# Shaping an antibody against a fish Kazal-like protein

The target is a Kazal-like domain-containing protein from the fish group Neopterygii. Its site pairs loops with a helix bearing hydrophobic and acidic side chains.

Target sequence: MWNFTQLTFVLLSVAVLARGASLPDGTTEADCSQYSMPMCPRNYEPVCGSDGTSYSNECMLCFENMEQKSDVHIRRKGEC

Starting antibody Fv: VH: QVQLQESGPGLVKPSQTLSLTCSFSGFSLDSPGIGVGWIRQPSGKGLEWLAYIEGKDDTTYNPSLKSRLTISKDTSKNQVSLKITSVTAADTAVYFCARVYYTVWDYWGQGTLVTVSS VL: DIQMTQSTSSLSASVGDRVTITCRASQRVSIFLAWYQQKPGKAVKLLIYYADKLQSGVPSRFSGSGSGTDYTLTISSLQQEDFATYFCQQAYSTVETFGQGTKLEIK

The predicted pose of the binder on its target:
């Protein structure tokens, strides 16, 4: 039977999956499954990548990960 | 049969507001990834992107001109309009409207000349 | 802003020639590069998108190549109707920018 600590741990894991994964280093995984590469929206909602690069939106970060075979995560919303 | 056509005033005096209309057919702004925008070309010079609007009213403006630009749509008339305030001689150009599909400007109008002169 | 440079402003060629037009970006633009044809009195026509994809209805003698910062448009066998001005354009940045154009003239 799950105690309060185990239930809290499971709820945090579900919340991470529902909103994009939070990682131990304080970055989050982009939700790349929602895009049909290379078609990215034109919106300007910048994200700062874990590589120190500003991306014009999440989709462009996802595109670069695919193209460069890299694993850049989101450090924070906004430009770096 | 995608078609776009610009209409505008031809001549505008300095300090006035320039109003342009793009009438289009053969597509809907409500389709995913579809938008309409404006590009201009001063005589003997390159092309300059101005603004873009999509069906969800998301607008994007060239930051160098953003304070003077307003883009809007009338979905019931299949029209997109651009206003440029406080015009000067530097705003004299051929103005194009064009359809964009995500990042690709796939259909353009023929352009309309606007001259800013006293 | 990303500057797009077409170092050749004018090019002379004959019908049947293979013509190459170049474009350089001031920073990486990846596949988000397009080529357009402009003729006096006509609507601008998209030729190539995503660096190397041929737009529907464009003759197969047109092709695009390149990646990173250096891109080319090639016309494999020039036709009379191909005399025009050609522009590259990047859409990697939200602030989209165009090259200055290369005018292709009959020799």
């Amino acid at each position: 039977m799950w105690n309060f600590t185990q239930l809290t741990f499971v709820l945090l894991s579900v919340a991470v999956l529902a909103r994009g994964a939070s990682l131990p280093d304080g970055t989050t995984e982009a939700d790349c499954s929602q895009y049909s590469m290379p078609m990215c929206p034109r919106n300007y909602e910048p994200v700062c990548g874990s590589d120190g690069t500003s991306y014009s939106n999440e989709c462009m970060l996802c595109f670069e990960n695919m193209e460069q075979k890299s694993d850049v995560h989101i450090r924070r919303k906004g430009e770096c | 049969q995608v078609q776009l056509q610009e209409s505008g005033p031809g001549l505008v005096k300095p300090s006035q507001t320039l109003s342009l209309t793009c009438s289009f057919s053969g597509f809907s702004l409500d389709s995913p990834g579809i938008g309409v925008g404006w590009i201009r070309q001063p005589s003997g010079k390159g092309l300059e992107w101005l603004a873009y609007i999509e069906g969800k009213d998301d607008t994007t403006y060239n930051p160098s001109l953003k304070s003077r630009l307003t883009i809007s749509k009338d979905t019931s008339k299949n029209q997109v309009s651009l206003k440029i305030t406080s015009v000067t001689a530097a705003d004299t150009a051929v103005y194009f409207c064009a359809r964009v599909y995500y990042t690709v400007w796939d259909y353009w109008g023929q352009g309309t000349l606007v001259t800013v002169s006293s | 802003d990303i500057q797009m440079t077409q170092s050749t402003s004018s090019l002379s060629a004959s019908v049947g020639d293979r013509v190459t037009i170049t474009c350089r970006a001031s920073q990486r633009v990846s596949i988000f590069l397009a080529w357009y044809q402009q003729k006096p009195g006509k609507a601008v026509k998209l030729l190539i998108y995503y660096a190397d994809k041929l737009q529907s209805g464009v003759p197969s003698r047109f092709s695009g190549s390149g990646s990173g910062t250096d891109y080319t448009l090639t016309i494999s066998s020039l036709q009379q109707e191909d005399f025009a001005t050609y522009f590259c354009q990047q859409a990697y940045s939200t602030v989209e920018t165009f090259g200055q154009g290369t005018k292709l003239e009959i020799k």

All structures and binding outcomes here are computed predictions, untested by experiment. Numbering runs sequentially along each chain. Antibody residues are marked heavy or light; all others are the target's.

At the start, heavy Tyr102 rests on Met39 and Cys40 of a target loop, while heavy Tyr52 and light Glu96 meet nearby Arg42. Light Arg28, Phe32 and Tyr92 face the helix.

## Round 1

Problem: Does changing heavy Tyr52 to Glu and light Phe32 to Val enhance predicted affinity?

Solution: No, it is greatly diminished, and the start remains the parent sequence. The original rings cover target Arg42, Met60 and Phe63. The variant cannot be placed reliably, so its contacts offer no explanation.

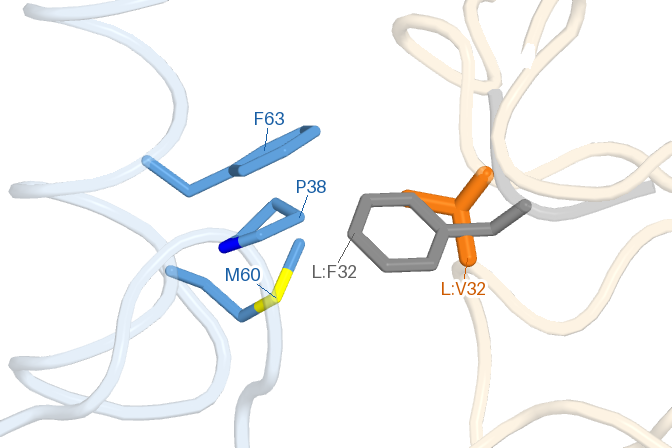
Light Phe32 to Val appears beside target Pro38, Met60 and Phe63, with the old side chain gray, the new orange and the target blue. Here and below, any dashes link polar atoms that lie close in one sampled model; the discussion ignores those that don't recur across predictions.

## Round 2

Problem: Is predicted binding enhanced by light Ser30 to Ala with light Ile31 to Val?

Solution: Yes, enhanced, and both changes enter the parent sequence. Alanine settles against target Phe63, which serine only grazes, while valine keeps isoleucine's contacts with Pro38 and Phe63. Light Phe32, Tyr50 and Glu96 also gain packing. Compact, nonpolar side chains may let this hydrophobic patch fit more closely.

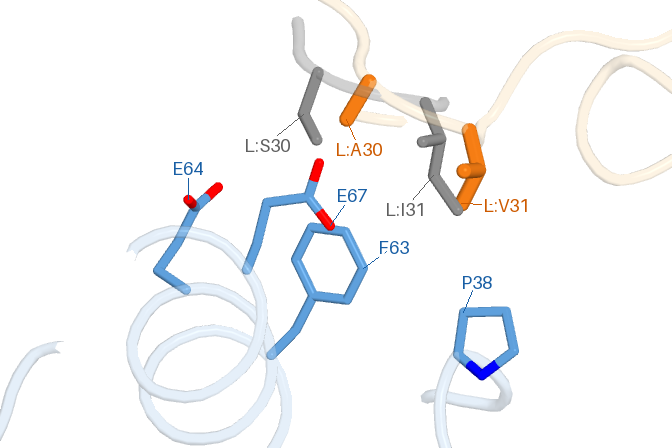
Light Ser30 to Ala and Ile31 to Val face target Pro38, Phe63, Glu64 and Glu67.

## Round 3

Problem: Which word fits predicted binding with heavy Tyr102 to Phe and light Arg28 to Tyr: stronger or weaker?

Solution: Weaker, by far. Phenylalanine preserves the packing on target Met39, Cys40 and Pro41. Neutral tyrosine, however, cannot replace arginine's salt bridges to Glu64 and Glu67, the likelier source of the loss.

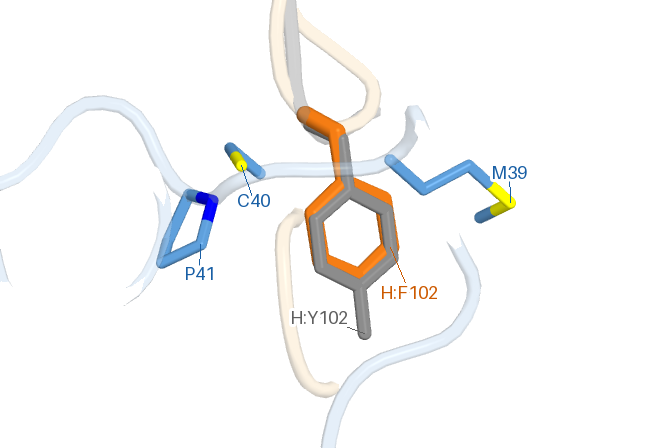
Heavy Tyr102 to Phe is shown with target Met39, Cys40 and Pro41.

## Round 4

Problem: In which direction does predicted binding move with heavy Tyr102 to Gly and light Phe32 to Leu?

Solution: Sharply downward. One original ring lies along target Met39 to Pro41, and the other spans Pro38, Met60 and Phe63. Losing both plausibly removes too much surface, but no dependable bound arrangement emerges to check this.

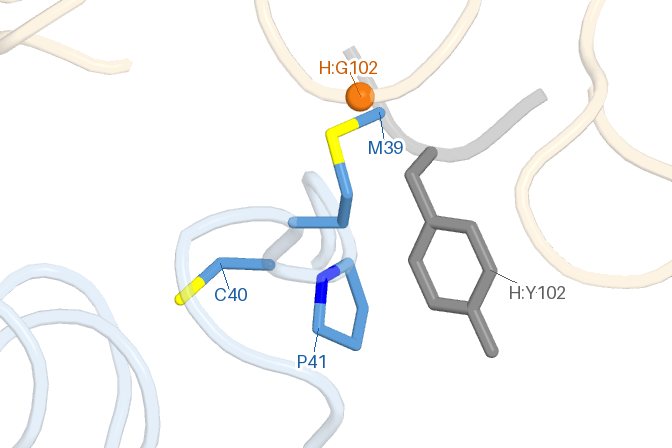
Heavy Tyr102 to Gly is shown with target Met39, Cys40 and Pro41.

## Round 5

Problem: Is modelled binding worse or better with heavy Tyr102 to Phe and light Tyr92 to Ala?

Solution: Much worse. Phenylalanine again keeps the loop contacts, which points toward the other change. Light Tyr92 lies against target Met60 and hydrogen-bonds to Glu64; alanine scarcely reaches the first and has no hydroxyl for the second.

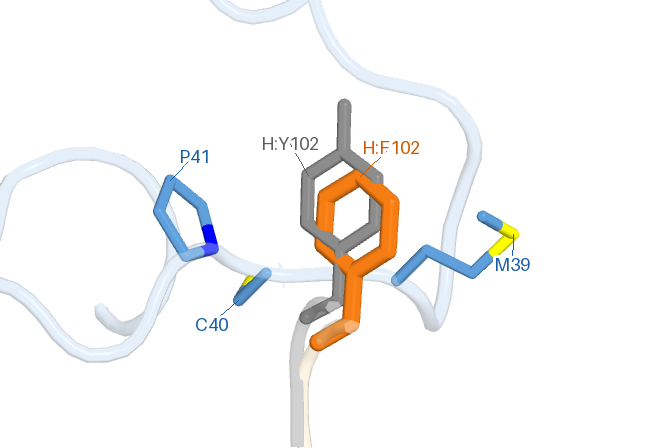
Target Met39, Cys40 and Pro41 accompany heavy Tyr102 to Phe.

## Round 6

Problem: With heavy Glu54 to Asn and light Thr94 to Leu, is the antibody predicted to become less sticky?

Solution: No, stickier, and both changes join the parent sequence. Where threonine only brushes target Arg42, Tyr44 and Ser56, leucine packs against them and adds a backbone hydrogen bond with Arg42. Heavy position 54 gives up a marginal Arg42 contact, while heavy Thr60 gains a hydrogen bond to that arginine. Better filling by leucine is plausible, though neither change is tested alone.

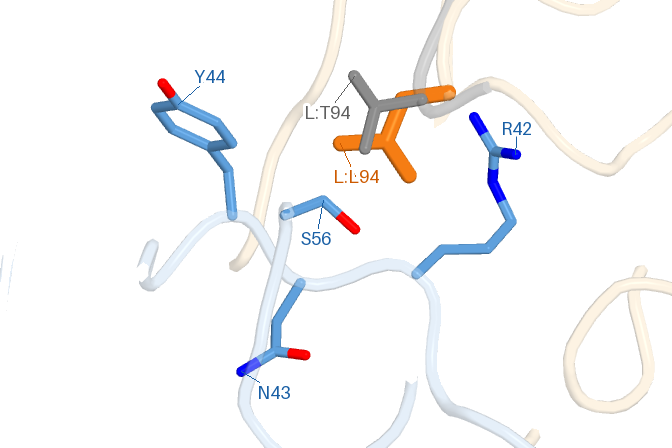
Light Thr94 to Leu appears beside target Arg42, Asn43, Tyr44 and Ser56.

## Round 7

Problem: Does heavy Val100 to Leu with light Ala91 to Gly show enhanced predicted affinity over the parent sequence?

Solution: No, comparable, so neither is kept. Target Arg42 gains packing from leucine and backbone hydrogen bonds with light Gly91 and Ser93. It loses the heavy Thr60 bond and light Glu96 packing, perhaps an even trade.

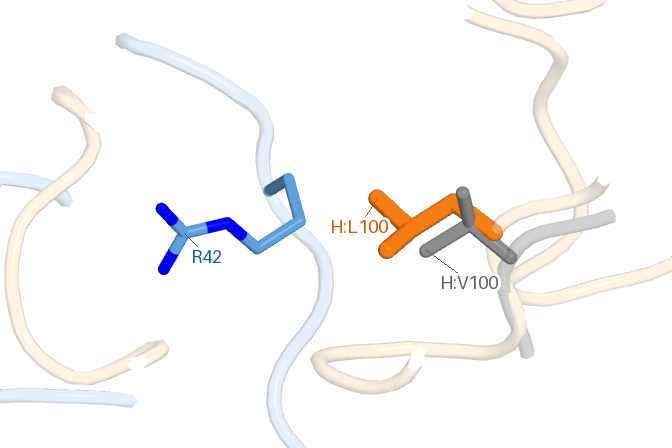
Heavy Val100 to Leu is drawn with target Arg42.

## Round 8

Problem: Is computed binding enhanced by heavy Asp58 to Asn and heavy Tyr102 to Phe?

Solution: No, essentially unaltered, and the parent sequence stands. Heavy Asn58 stays against target Asn43 and adds a hydrogen bond to the Tyr44 backbone, while heavy Asn54 bonds to Asn43. Such bonds may only repay the cost of displacing water. Phenylalanine packs as tyrosine does, suggesting the hydroxyl is dispensable.

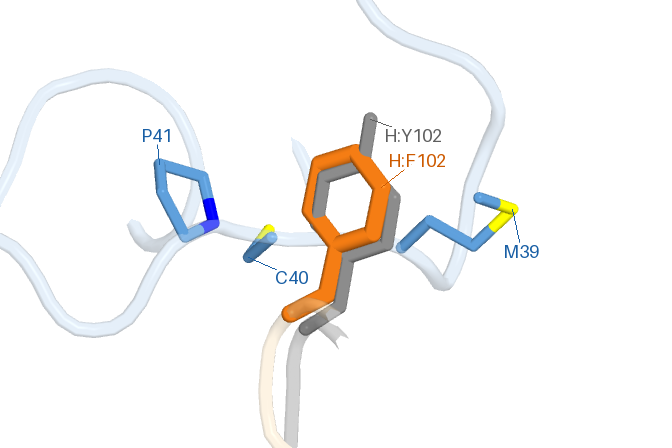
Heavy Tyr102 to Phe appears beside target Met39, Cys40 and Pro41.

## Round 9

Problem: Stronger or weaker: which describes predicted binding with heavy Tyr102 to Arg and light Glu96 to Asp?

Solution: Far weaker. The flexible, charged arginine only skims target Met39, abandoning the ring's broad contact. Aspartate retains the Arg42 salt bridge, though its packing and the heavy Thr60 bond disappear. The missing ring is probably the greater cost.

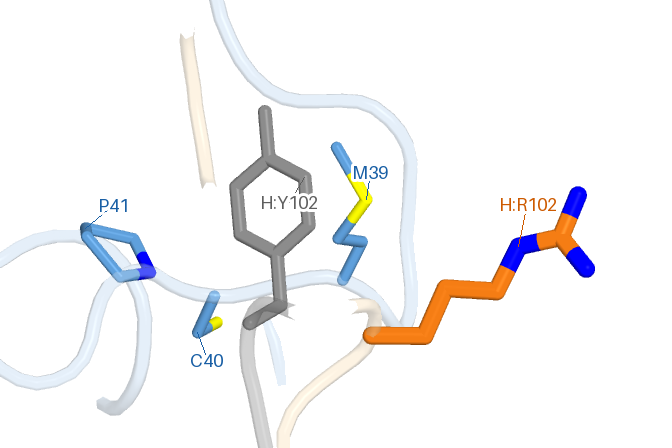
Heavy Tyr102 to Arg is shown with target Met39, Cys40 and Pro41.

## Round 10

Problem: Which way does modelled binding go with light Phe32 to Leu and light Tyr50 to Ile?

Solution: Steeply downward. Leucine holds target Phe63 but loses Pro38 and Met60, and isoleucine hardly reaches tyrosine's partners, Pro38 and Met39. Light Val31 loses its packing too. Despite new backbone bonds with Arg42, hydrophobicity without the rings' breadth seems insufficient.

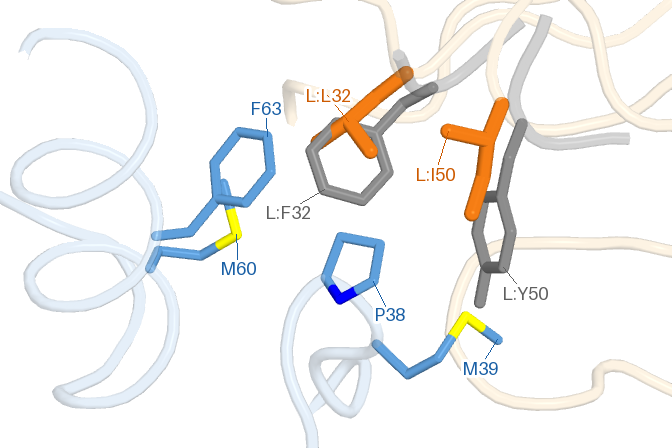
Light Phe32 to Leu and Tyr50 to Ile face target Pro38, Met39, Met60 and Phe63.

## Round 11

Problem: Is predicted binding worse or better with heavy Val100 to Leu and light Glu96 to Asp?

Solution: Neither; it is about unchanged, and the parent sequence stays. The shorter acid keeps the salt bridge to target Arg42 but loses packing, which the larger leucine may replace. This tolerance supports blaming the lost ring in round 9.

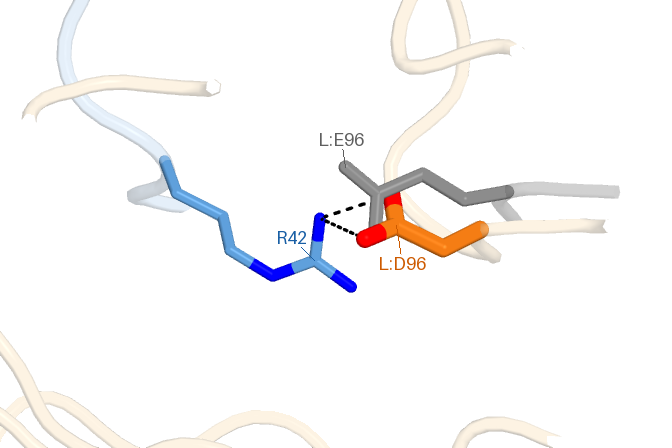
Light Glu96 to Asp is drawn with target Arg42.

## Round 12

Problem: Can you tell whether heavy Lys56 to Asp and light Leu94 to Ile make the modelled antibody less sticky?

Solution: It is about equally sticky, and neither is adopted. Heavy position 56 makes no lasting target contact with either charge. Isoleucine loses Tyr44 but retains Arg42, Ser56 and the backbone bond, while heavy Trp49 gains Arg42 packing, possibly compensating.

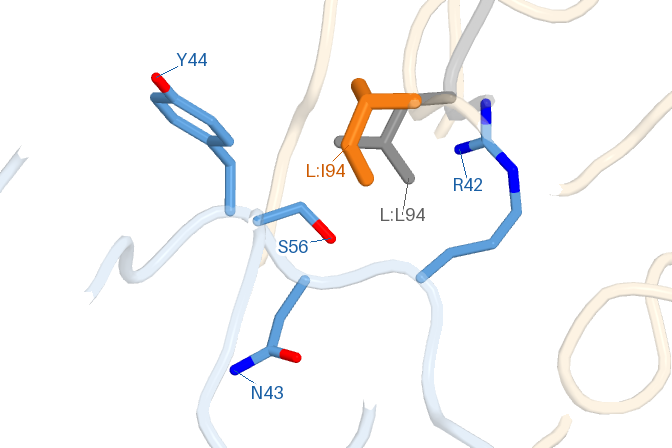
Light Leu94 to Ile appears beside target Arg42, Asn43, Tyr44 and Ser56.

## Round 13

Problem: Does heavy Thr103 to Trp with light Leu94 to Tyr enhance expected affinity?

Solution: No, it is diminished. Tryptophan, like threonine, only grazes the target loop. Tyrosine keeps the backbone bond and Tyr44 contact but stops packing against Arg42 and Ser56. Arg42 gains heavy Trp49 and Val100 as neighbours yet loses its heavy Thr60 bond. The added bulk may fit poorly.

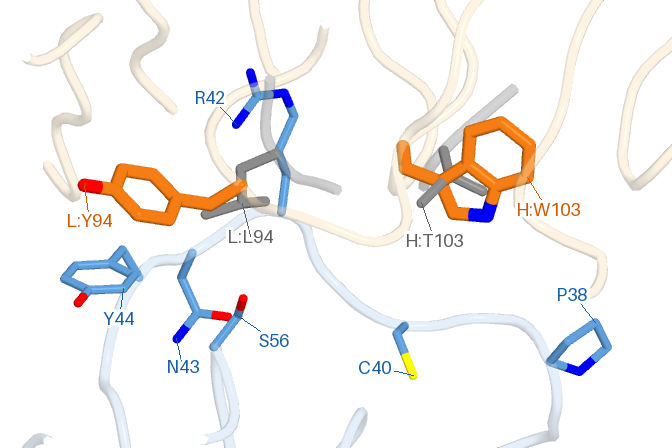
Heavy Thr103 to Trp and light Leu94 to Tyr appear with target Pro38, Cys40, Arg42, Asn43, Tyr44 and Ser56.

## Round 14

Problem: Is predicted binding enhanced by heavy Tyr102 to Lys and light Phe32 to His?

Solution: No, greatly diminished. The variant has no trustworthy placement from which to read contacts. More polar side chains presumably suit the surface around target Met39 and Phe63 less well than the original rings.

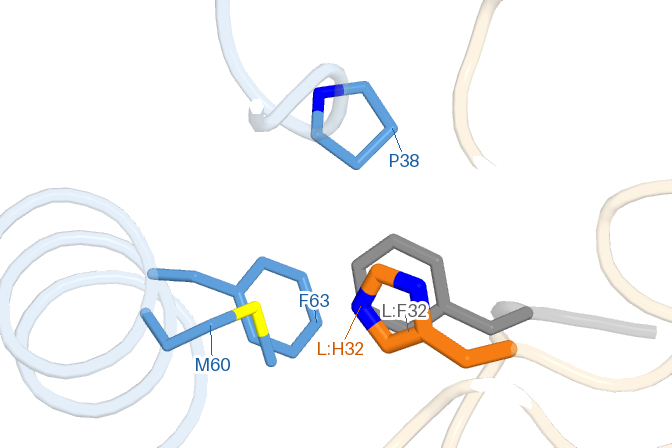
Light Phe32 to His is shown with target Pro38, Met60 and Phe63.

## Round 15

Problem: Would you call predicted binding stronger or weaker with heavy Tyr52 to Glu and light Val31 to Asp?

Solution: Much weaker. Glutamate keeps tyrosine's contact with target Arg42 and adds a salt bridge, but aspartate leaves Pro38 and Phe63. Light Phe32, light Leu94 and heavy Thr60 also lose contacts. Charge beside the hydrophobic patch is a likely cause, although heavy Glu52, also present in round 1, may contribute.

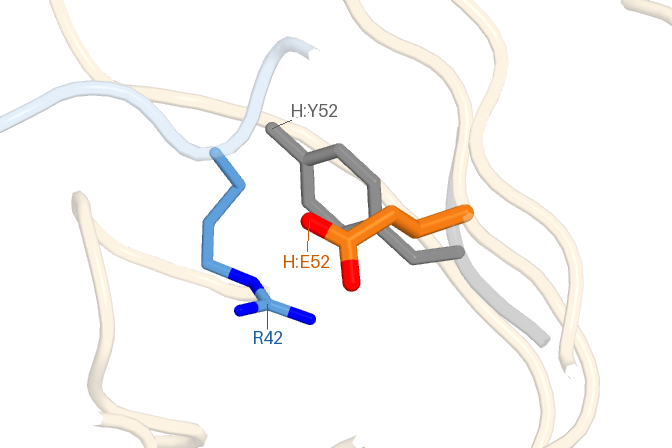
Heavy Tyr52 to Glu is drawn with target Arg42.

## Round 16

Problem: In what direction, if any, does computed binding shift with heavy Tyr102 to Phe and light Glu96 to Asp?

Solution: There is no clear shift, and the parent sequence stays. The ring still covers target Met39 and Cys40, though not Pro41. Arg42 keeps its salt bridge, trades the acid's packing for that of heavy Val100, and loses the heavy Thr60 bond. Preserving ring and charge appears sufficient.

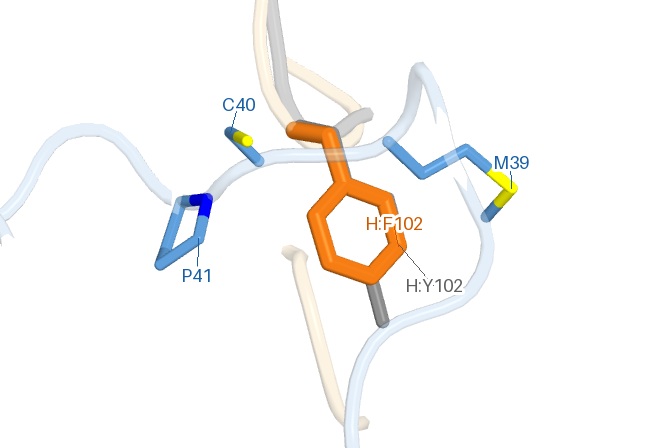
Heavy Tyr102 to Phe is drawn with target Met39, Cys40 and Pro41.

## What the target wants

The best design carries light Ser30 to Ala and Ile31 to Val from round 2, plus heavy Glu54 to Asn and light Thr94 to Leu from round 6. Its interface is confidently modelled, and its predicted binding is far better than the start's.

Final sequence: VH: QVQLQESGPGLVKPSQTLSLTCSFSGFSLDSPGIGVGWIRQPSGKGLEWLAYINGKDDTTYNPSLKSRLTISKDTSKNQVSLKITSVTAADTAVYFCARVYYTVWDYWGQGTLVTVSS VL: DIQMTQSTSSLSASVGDRVTITCRASQRVAVFLAWYQQKPGKAVKLLIYYADKLQSGVPSRFSGSGSGTDYTLTISSLQQEDFATYFCQQAYSLVETFGQGTKLEIK

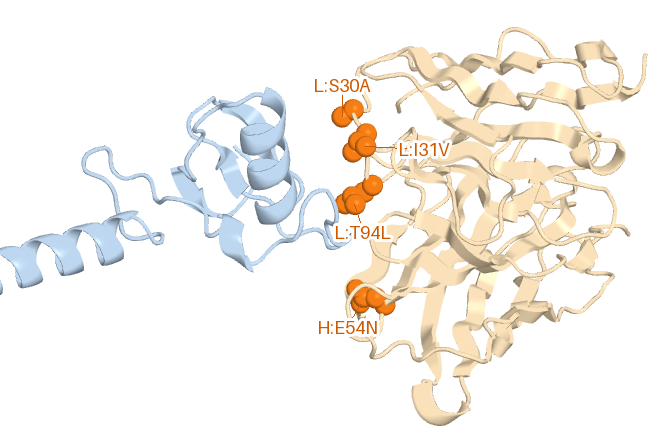
The final complex shows the target in pale blue and the antibody in pale orange, with changed side chains as orange spheres.

Over target Pro38, Met39, Met60 and Phe63, the predictions favor aromatic rings at heavy 102 and light 32, 50 and 92, with small nonpolar residues at light 30 and 31. Target Glu64 and Glu67 suit light Arg28, with light Tyr92 also bonding to Glu64. Around target Arg42, they favor an acid at light 96, leucine or isoleucine at light 94, and keeping heavy Tyr52.

They disfavor replacing the rings with smaller or charged groups, removing the charge at light 28, placing an acid at light 31, and crowding light 94 and heavy 103 with large rings. Because every change comes paired, these preferences remain inferences. Extra hydrogen bonds or salt bridges do not guarantee better predicted binding, especially when hydrophobic packing is lost.